Exploring a nanobody interface on a NinX family protein

The surface this nanobody covers is a largely hydrophobic patch of beta strands, bordered by loops that offer backbone groups and an acidic side chain. It belongs to the target, a NinX family phage protein from Endozoicomonas atrinae.

Target sequence: MTPTDINQKIASIVGLNIKTTDTGITFIKTPNKPDRHYNPAQDWADGGPLIDRYSICLIPTVTDEWIAIIGNEHGLSAAFGSHYSPLTAACLAIIQHHELIGHIGMTPAH

Starting nanobody: QVQLQESGGGLVQPGGSLRLSCAASGTETLSFLVGWYRQAPGKERELVASIFDQGNTNYAESVEGRFTISRDNVKNTLYLQMNSLKPEDTAMYYCRDFLYGSWGQGTQVTVSS

All structures and binding changes here are computational predictions, not experimental observations. Residues are numbered sequentially along each chain, without an antibody numbering scheme. Every substitution is in the nanobody, and each variant is compared with the baseline, the best design up to that point.

What does F98D, in CDR3, do to the starting design?

Result: Predicted affinity falls sharply. The binder's Phe98 rests against target Ile67, Phe80 and Ser82, whereas the aspartate variant has no reliably modelled complex. The likely cost is twofold: a broad ring is removed, and a charge that prefers water is placed over a mostly nonpolar surface.

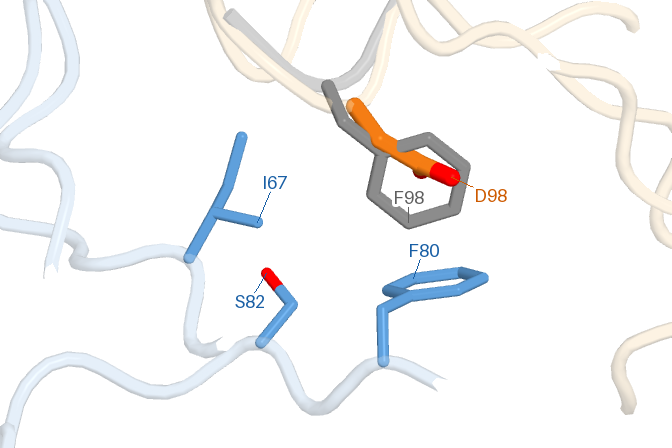
F98D laid onto the baseline pose near target Ile67, Phe80 and Ser82, with the old side chain gray, the new one orange and target residues blue. Here and below, any dashes link polar atoms that lie close in one sampled model; the text counts only contacts that most of the models share.

How does T57M, in CDR2, fare?

Result: Computed binding goes down. The binder's Thr57 only grazes target Ala78, and with methionine the model cannot settle on a binding arrangement. So slight an original contact does not explain the loss.

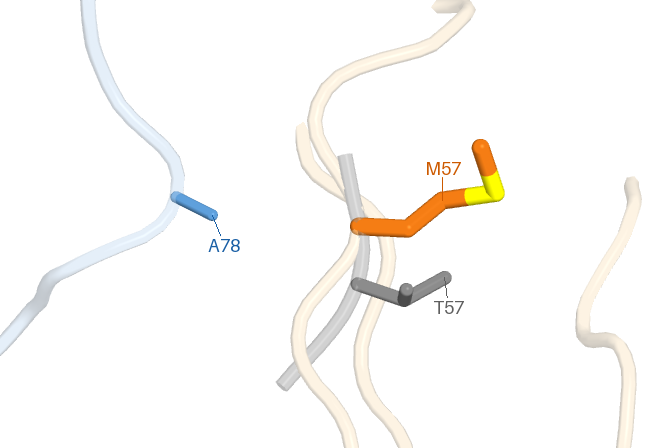
T57M beside target Ala78.

What happens with F32L, in CDR1?

Result: This substitution is predicted to diminish binding greatly. The binder's Phe32 lies on three target strand residues, Ile59, Ile67 and Ile69. With leucine, the placement of the nanobody becomes uncertain. Leucine is also hydrophobic, so the ring's size and flat shape probably matter for spanning these isoleucines.

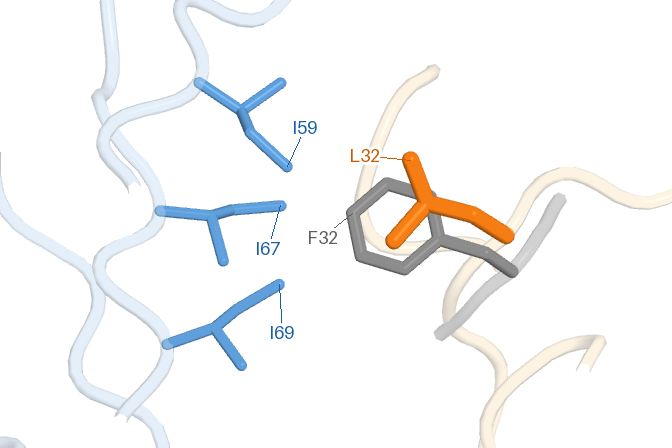
F32L with target Ile59, Ile67 and Ile69.

What is the effect of N58I, in CDR2?

Result: The variant is predicted to bind more tightly. The binder's Asn58 only brushes target Ala78, Ala79, Gln96 and Leu100. Isoleucine nestles against all four and also reaches target Phe80, bridging a strand and a helix. A branched hydrocarbon plausibly suits this mostly nonpolar spot better than an amide does.

Nearby contacts shift too. The binder's Phe52 trades target Ala78 for Ser77, and its Asn56 gives up a hydrogen bond to the backbone of target Leu76. N58I is carried forward in the new baseline.

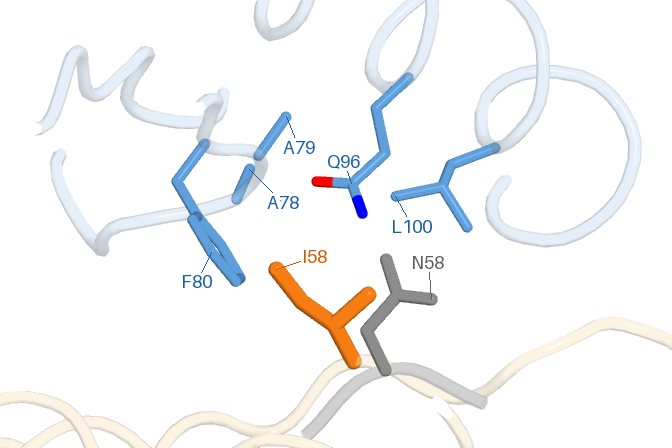
N58I among target Ala78, Ala79, Phe80, Gln96 and Leu100.

What follows from I58V/F98I, in CDR2 and CDR3?

Result: Predicted affinity drops steeply, and no dependable structure of the complex emerges. Valine is one carbon shorter than the binder's Ile58, which reaches from target Ala78 to Leu100. Isoleucine lacks the ring that the binder's Phe98 lays on target Phe80 and Ser82. Both could thin the packing, but their effects cannot be separated.

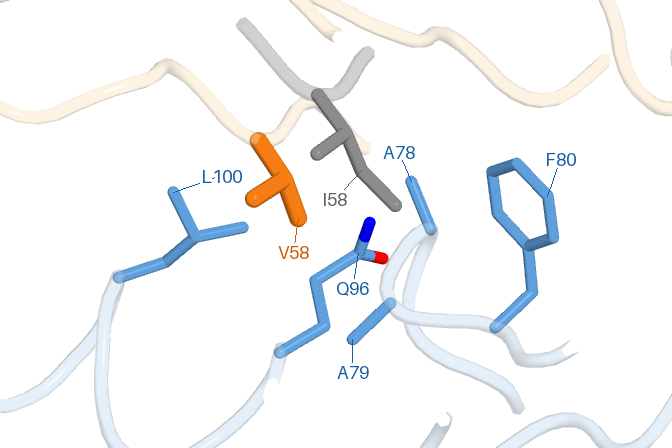
I58V with target Ala78, Ala79, Phe80, Gln96 and Leu100.

How about N56Q/G101W, also in CDR2 and CDR3?

Result: The pair is predicted to be very harmful. In the baseline, the binder's Asn56 leans on target Leu76 and hydrogen bonds to the backbone of Ser77, while its Gly101 just skims target Thr63. The variant cannot be placed with confidence. Glutamine's extra length may misalign the amide, or tryptophan may be too bulky for a glycine site.

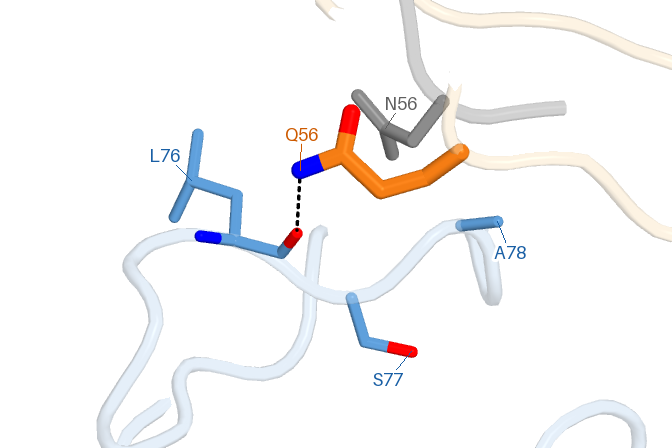
N56Q near target Leu76, Ser77 and Ala78.

What does F98M do in CDR3?

Result: Computed binding goes down by a wide margin. The binder's Phe98 covers target Phe80 and Ser82, and methionine leaves the model unsure how the proteins meet. Since methionine is uncharged and hydrophobic, aspartate's charge is probably not the whole explanation for F98D. Both results fit a need for the aromatic ring.

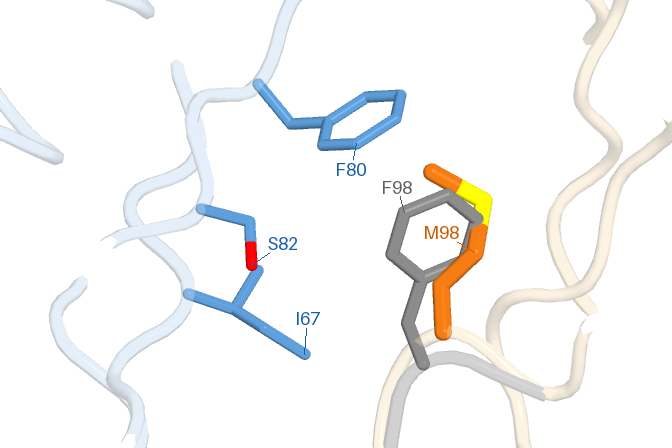
F98M laid onto the baseline pose near target Ile67, Phe80 and Ser82.

How does the design respond to F52L, in CDR2?

Result: It is predicted to bind far more weakly. The binder's Phe52 contacts target Ile69, Ser77 and Phe80, but leucine meets only target Leu76. The binder's Ile58 also loses target Phe80. Its Asn56 stops packing on target Leu76 and moves its hydrogen bond from the backbone of Ser77 to that of Leu76. The ring appears to anchor this part of CDR2 on the strands.

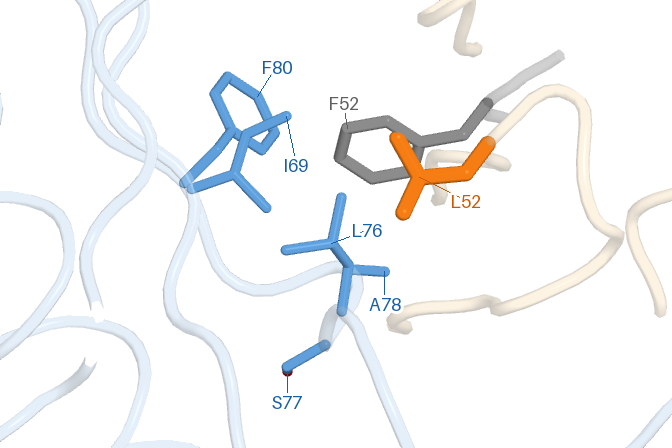
F52L with target Ile69, Leu76, Ser77, Ala78 and Phe80.

What comes of F52M/L99V, in CDR2 and CDR3?

Result: Predicted affinity falls a long way. The binder's Met52 keeps target Ile69 and picks up Ala78, but misses the Ser77 and Phe80 that phenylalanine reaches. Its Asn56 again switches its hydrogen bond to the Leu76 backbone, and now rests on target Ala78.

The binder's Val99 retains the backbone hydrogen bond to target Val62, yet loses leucine's contact with Thr61. That bond does not involve the side chain, whereas the packing presumably needs more reach. Either substitution could contribute to the decline.

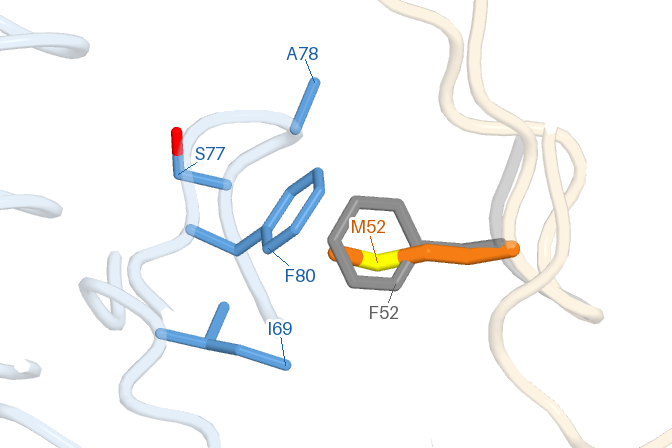
F52M with target Ile69, Ser77, Ala78 and Phe80.

What does F32I change in CDR1?

Result: The substitution is predicted to diminish binding. In this baseline the binder's Phe32 sits against target Ile59 and Ile67, while isoleucine makes only glancing contact with Ile59 and Ile69. The binder's Leu33 also loses target Ile67, although its Phe52 gains Ala78. As with leucine, a smaller aliphatic group seems unable to cover what the ring covers.

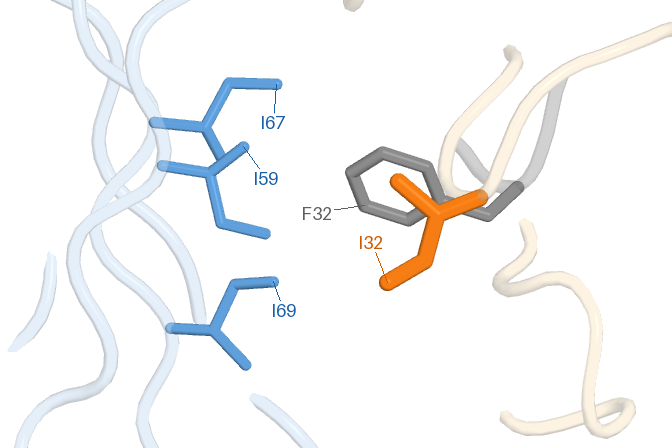
F32I with target Ile59, Ile67 and Ile69.

How does S50G/L99N, in CDR2 and CDR3, compare with the baseline?

Result: Computed binding is much weaker, and the complex is too uncertain to interpret. The binder's Ser50 touches target Phe80, and its Leu99 contacts target Thr61 while pairing backbones with Val62. Glycine removes one side chain and asparagine makes the other polar, so lost packing at either site is a plausible cause.

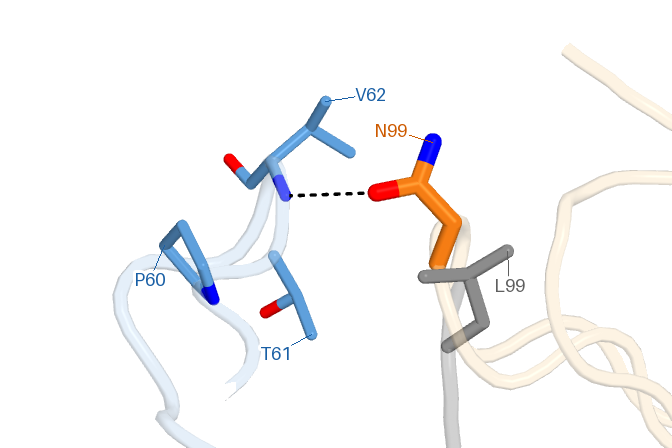
L99N beside target Pro60, Thr61 and Val62.

What is the outcome of Y100M, in CDR3?

Result: It is predicted to be harmless, with binding about unchanged. Tyrosine and methionine at binder position 100 both rest on target Val62. This loop contact seems to need some nonpolar surface without requiring a ring or hydroxyl. With no clear gain, the baseline keeps Tyr100.

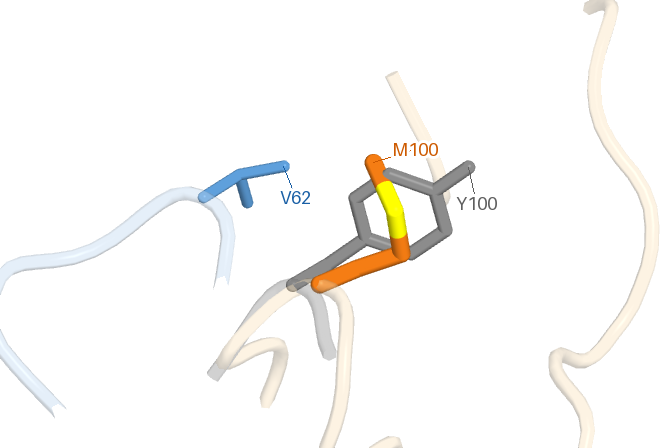
Y100M beside target Val62.

What happens with R96N, at the start of CDR3?

Result: A large fall in affinity is predicted. The binder's Arg96 forms a salt bridge with target Glu65, and the asparagine variant yields no trustworthy complex. Short and neutral, asparagine cannot supply that charge pairing, which may help orient the nanobody beside the hydrophobic patch.

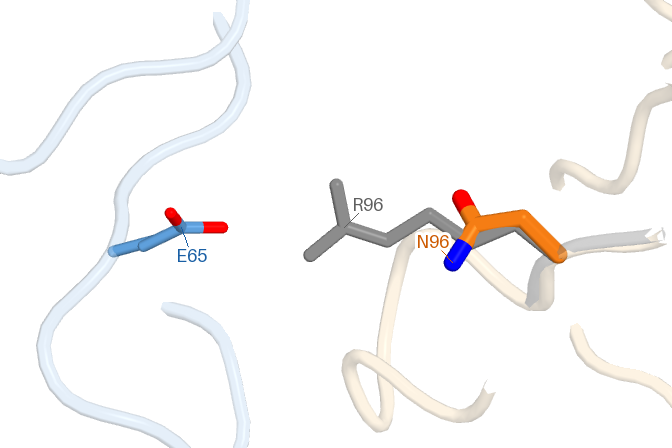
R96N laid onto the baseline pose near target Glu65.

How do the adjacent CDR3 substitutions F98L/L99E fare?

Result: Together they are predicted to diminish binding severely, leaving the binding arrangement unresolved. Leucine removes the ring that meets target Phe80 and Ser82. Glutamate puts a charge where the binder's Leu99 lies against target Thr61. The other position 98 variants suggest that losing the ring could be enough, so glutamate's own effect is unknown.

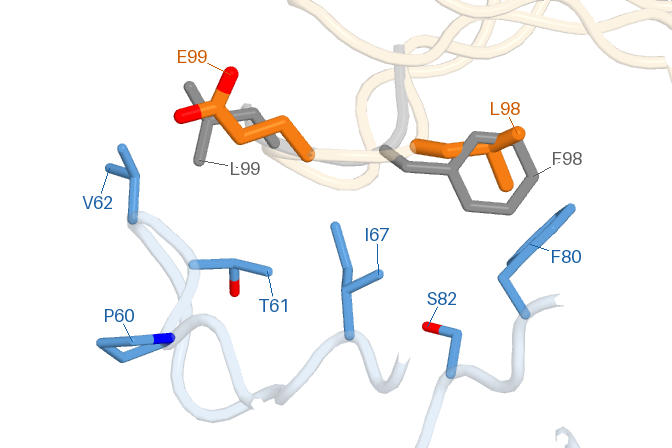
F98L/L99E laid onto the baseline pose near target Pro60, Thr61, Val62, Ile67, Phe80 and Ser82.

What does N56R/I58L do in CDR2?

Result: This variant is predicted to bind much more weakly, and the model finds no convincing fit. Long, charged arginine replaces the compact amide that hydrogen bonds to the backbone of target Ser77. Leucine matches isoleucine in size but branches farther out, which may suit the space between target Phe80 and Leu100 less well. Neither substitution can be singled out.

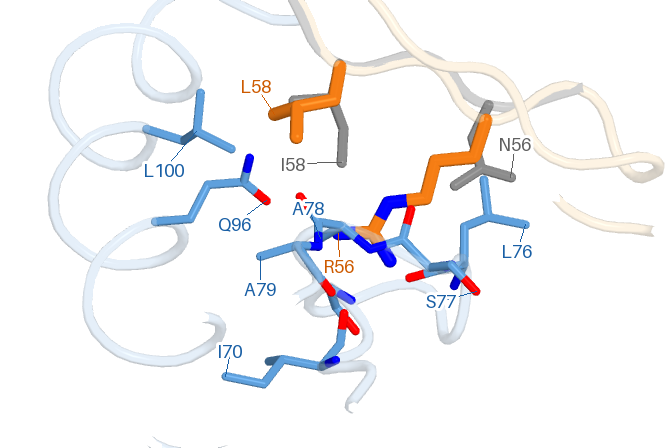
N56R/I58L laid onto the baseline pose near target Leu76, Ser77, Ala78, Ala79, Gln96 and Leu100.

What is the effect of Q54D/L99F, in CDR2 and CDR3?

Result: The pair is predicted to boost binding. The binder's Gln54 has a hydrogen bond to target Ser77. Aspartate keeps such a bond, adds one to the Ser77 backbone and nestles against target Leu76. A short carboxylate is well suited to accepting hydrogen bonds from a loop.

The binder's Phe99 preserves leucine's contact with target Thr61 and the backbone hydrogen bond to Val62, and its larger side chain now packs against Val62 too. Both sites gain contacts, so the credit cannot be assigned to one. Both substitutions join N58I in the baseline.

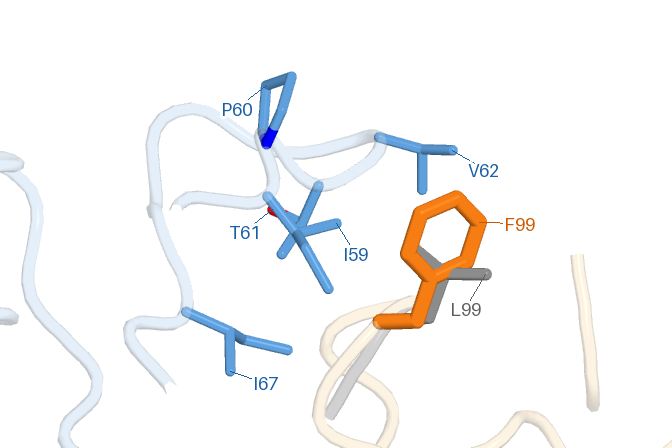
L99F with target Ile59, Pro60, Thr61, Val62 and Ile67.

How does I58M, in CDR2, affect this baseline?

Result: Predicted affinity falls. The binder's Met58 still reaches the target helix at Gln96 and Leu100, but lets go of Ala78, Ala79 and Phe80 on the strand. The binder's Asp54 also loses both hydrogen bonds to target Ser77, and its Asn56 no longer rests on target Leu76. Isoleucine's branch near the backbone may hold CDR2 against the strand in a way that flexible methionine cannot.

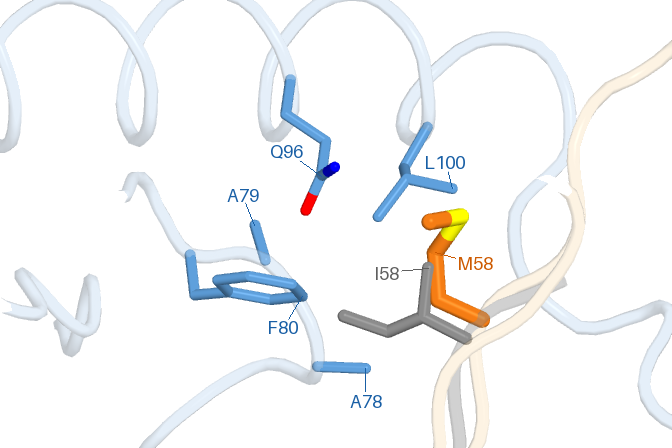
I58M with target Ala78, Ala79, Phe80, Gln96 and Leu100.

The best design overall carries Q54D/N58I/L99F. It is predicted to bind far more tightly than the starting nanobody, although its modelled interface is only moderately certain.

Final nanobody: QVQLQESGGGLVQPGGSLRLSCAASGTETLSFLVGWYRQAPGKERELVASIFDDGNTIYAESVEGRFTISRDNVKNTLYLQMNSLKPEDTAMYYCRDFFYGSWGQGTQVTVSS

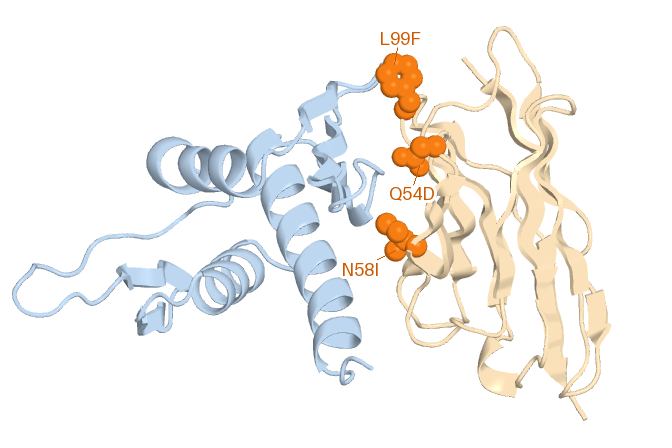
The whole final complex, with the target pale blue, the binder pale orange and the Q54D/N58I/L99F side chains as orange spheres.

What does this target want from a binder? The predictions favor broad hydrophobic coverage of its strands, especially Ile59, Ile67, Ile69 and Phe80. Phenylalanines at binder positions 32, 52 and 98 provide this, with further contacts from the binder's Leu33, Leu47 and Ser50. Isoleucine is the preferred residue tested at binder position 58, between the target's strand and helix.

Around that core, the predictions favor the binder's Arg96 opposite target Glu65, and short polar side chains at binder positions 54 and 56 beside target Ser77. At the target's Thr61 and Val62, they favor backbone pairing and a large hydrophobic residue at binder position 99. The support for positions 54, 56 and 99 comes from paired substitutions and is less direct. Binder position 100 accepts tyrosine or methionine.

The changes to avoid, on these predictions, are replacing any of the three core rings with an aliphatic chain, putting a charge at binder position 98, removing the salt bridge, and using methionine at binder position 57 or 58. Hydrophobicity alone appears insufficient here, because the side chain's shape also has to fit.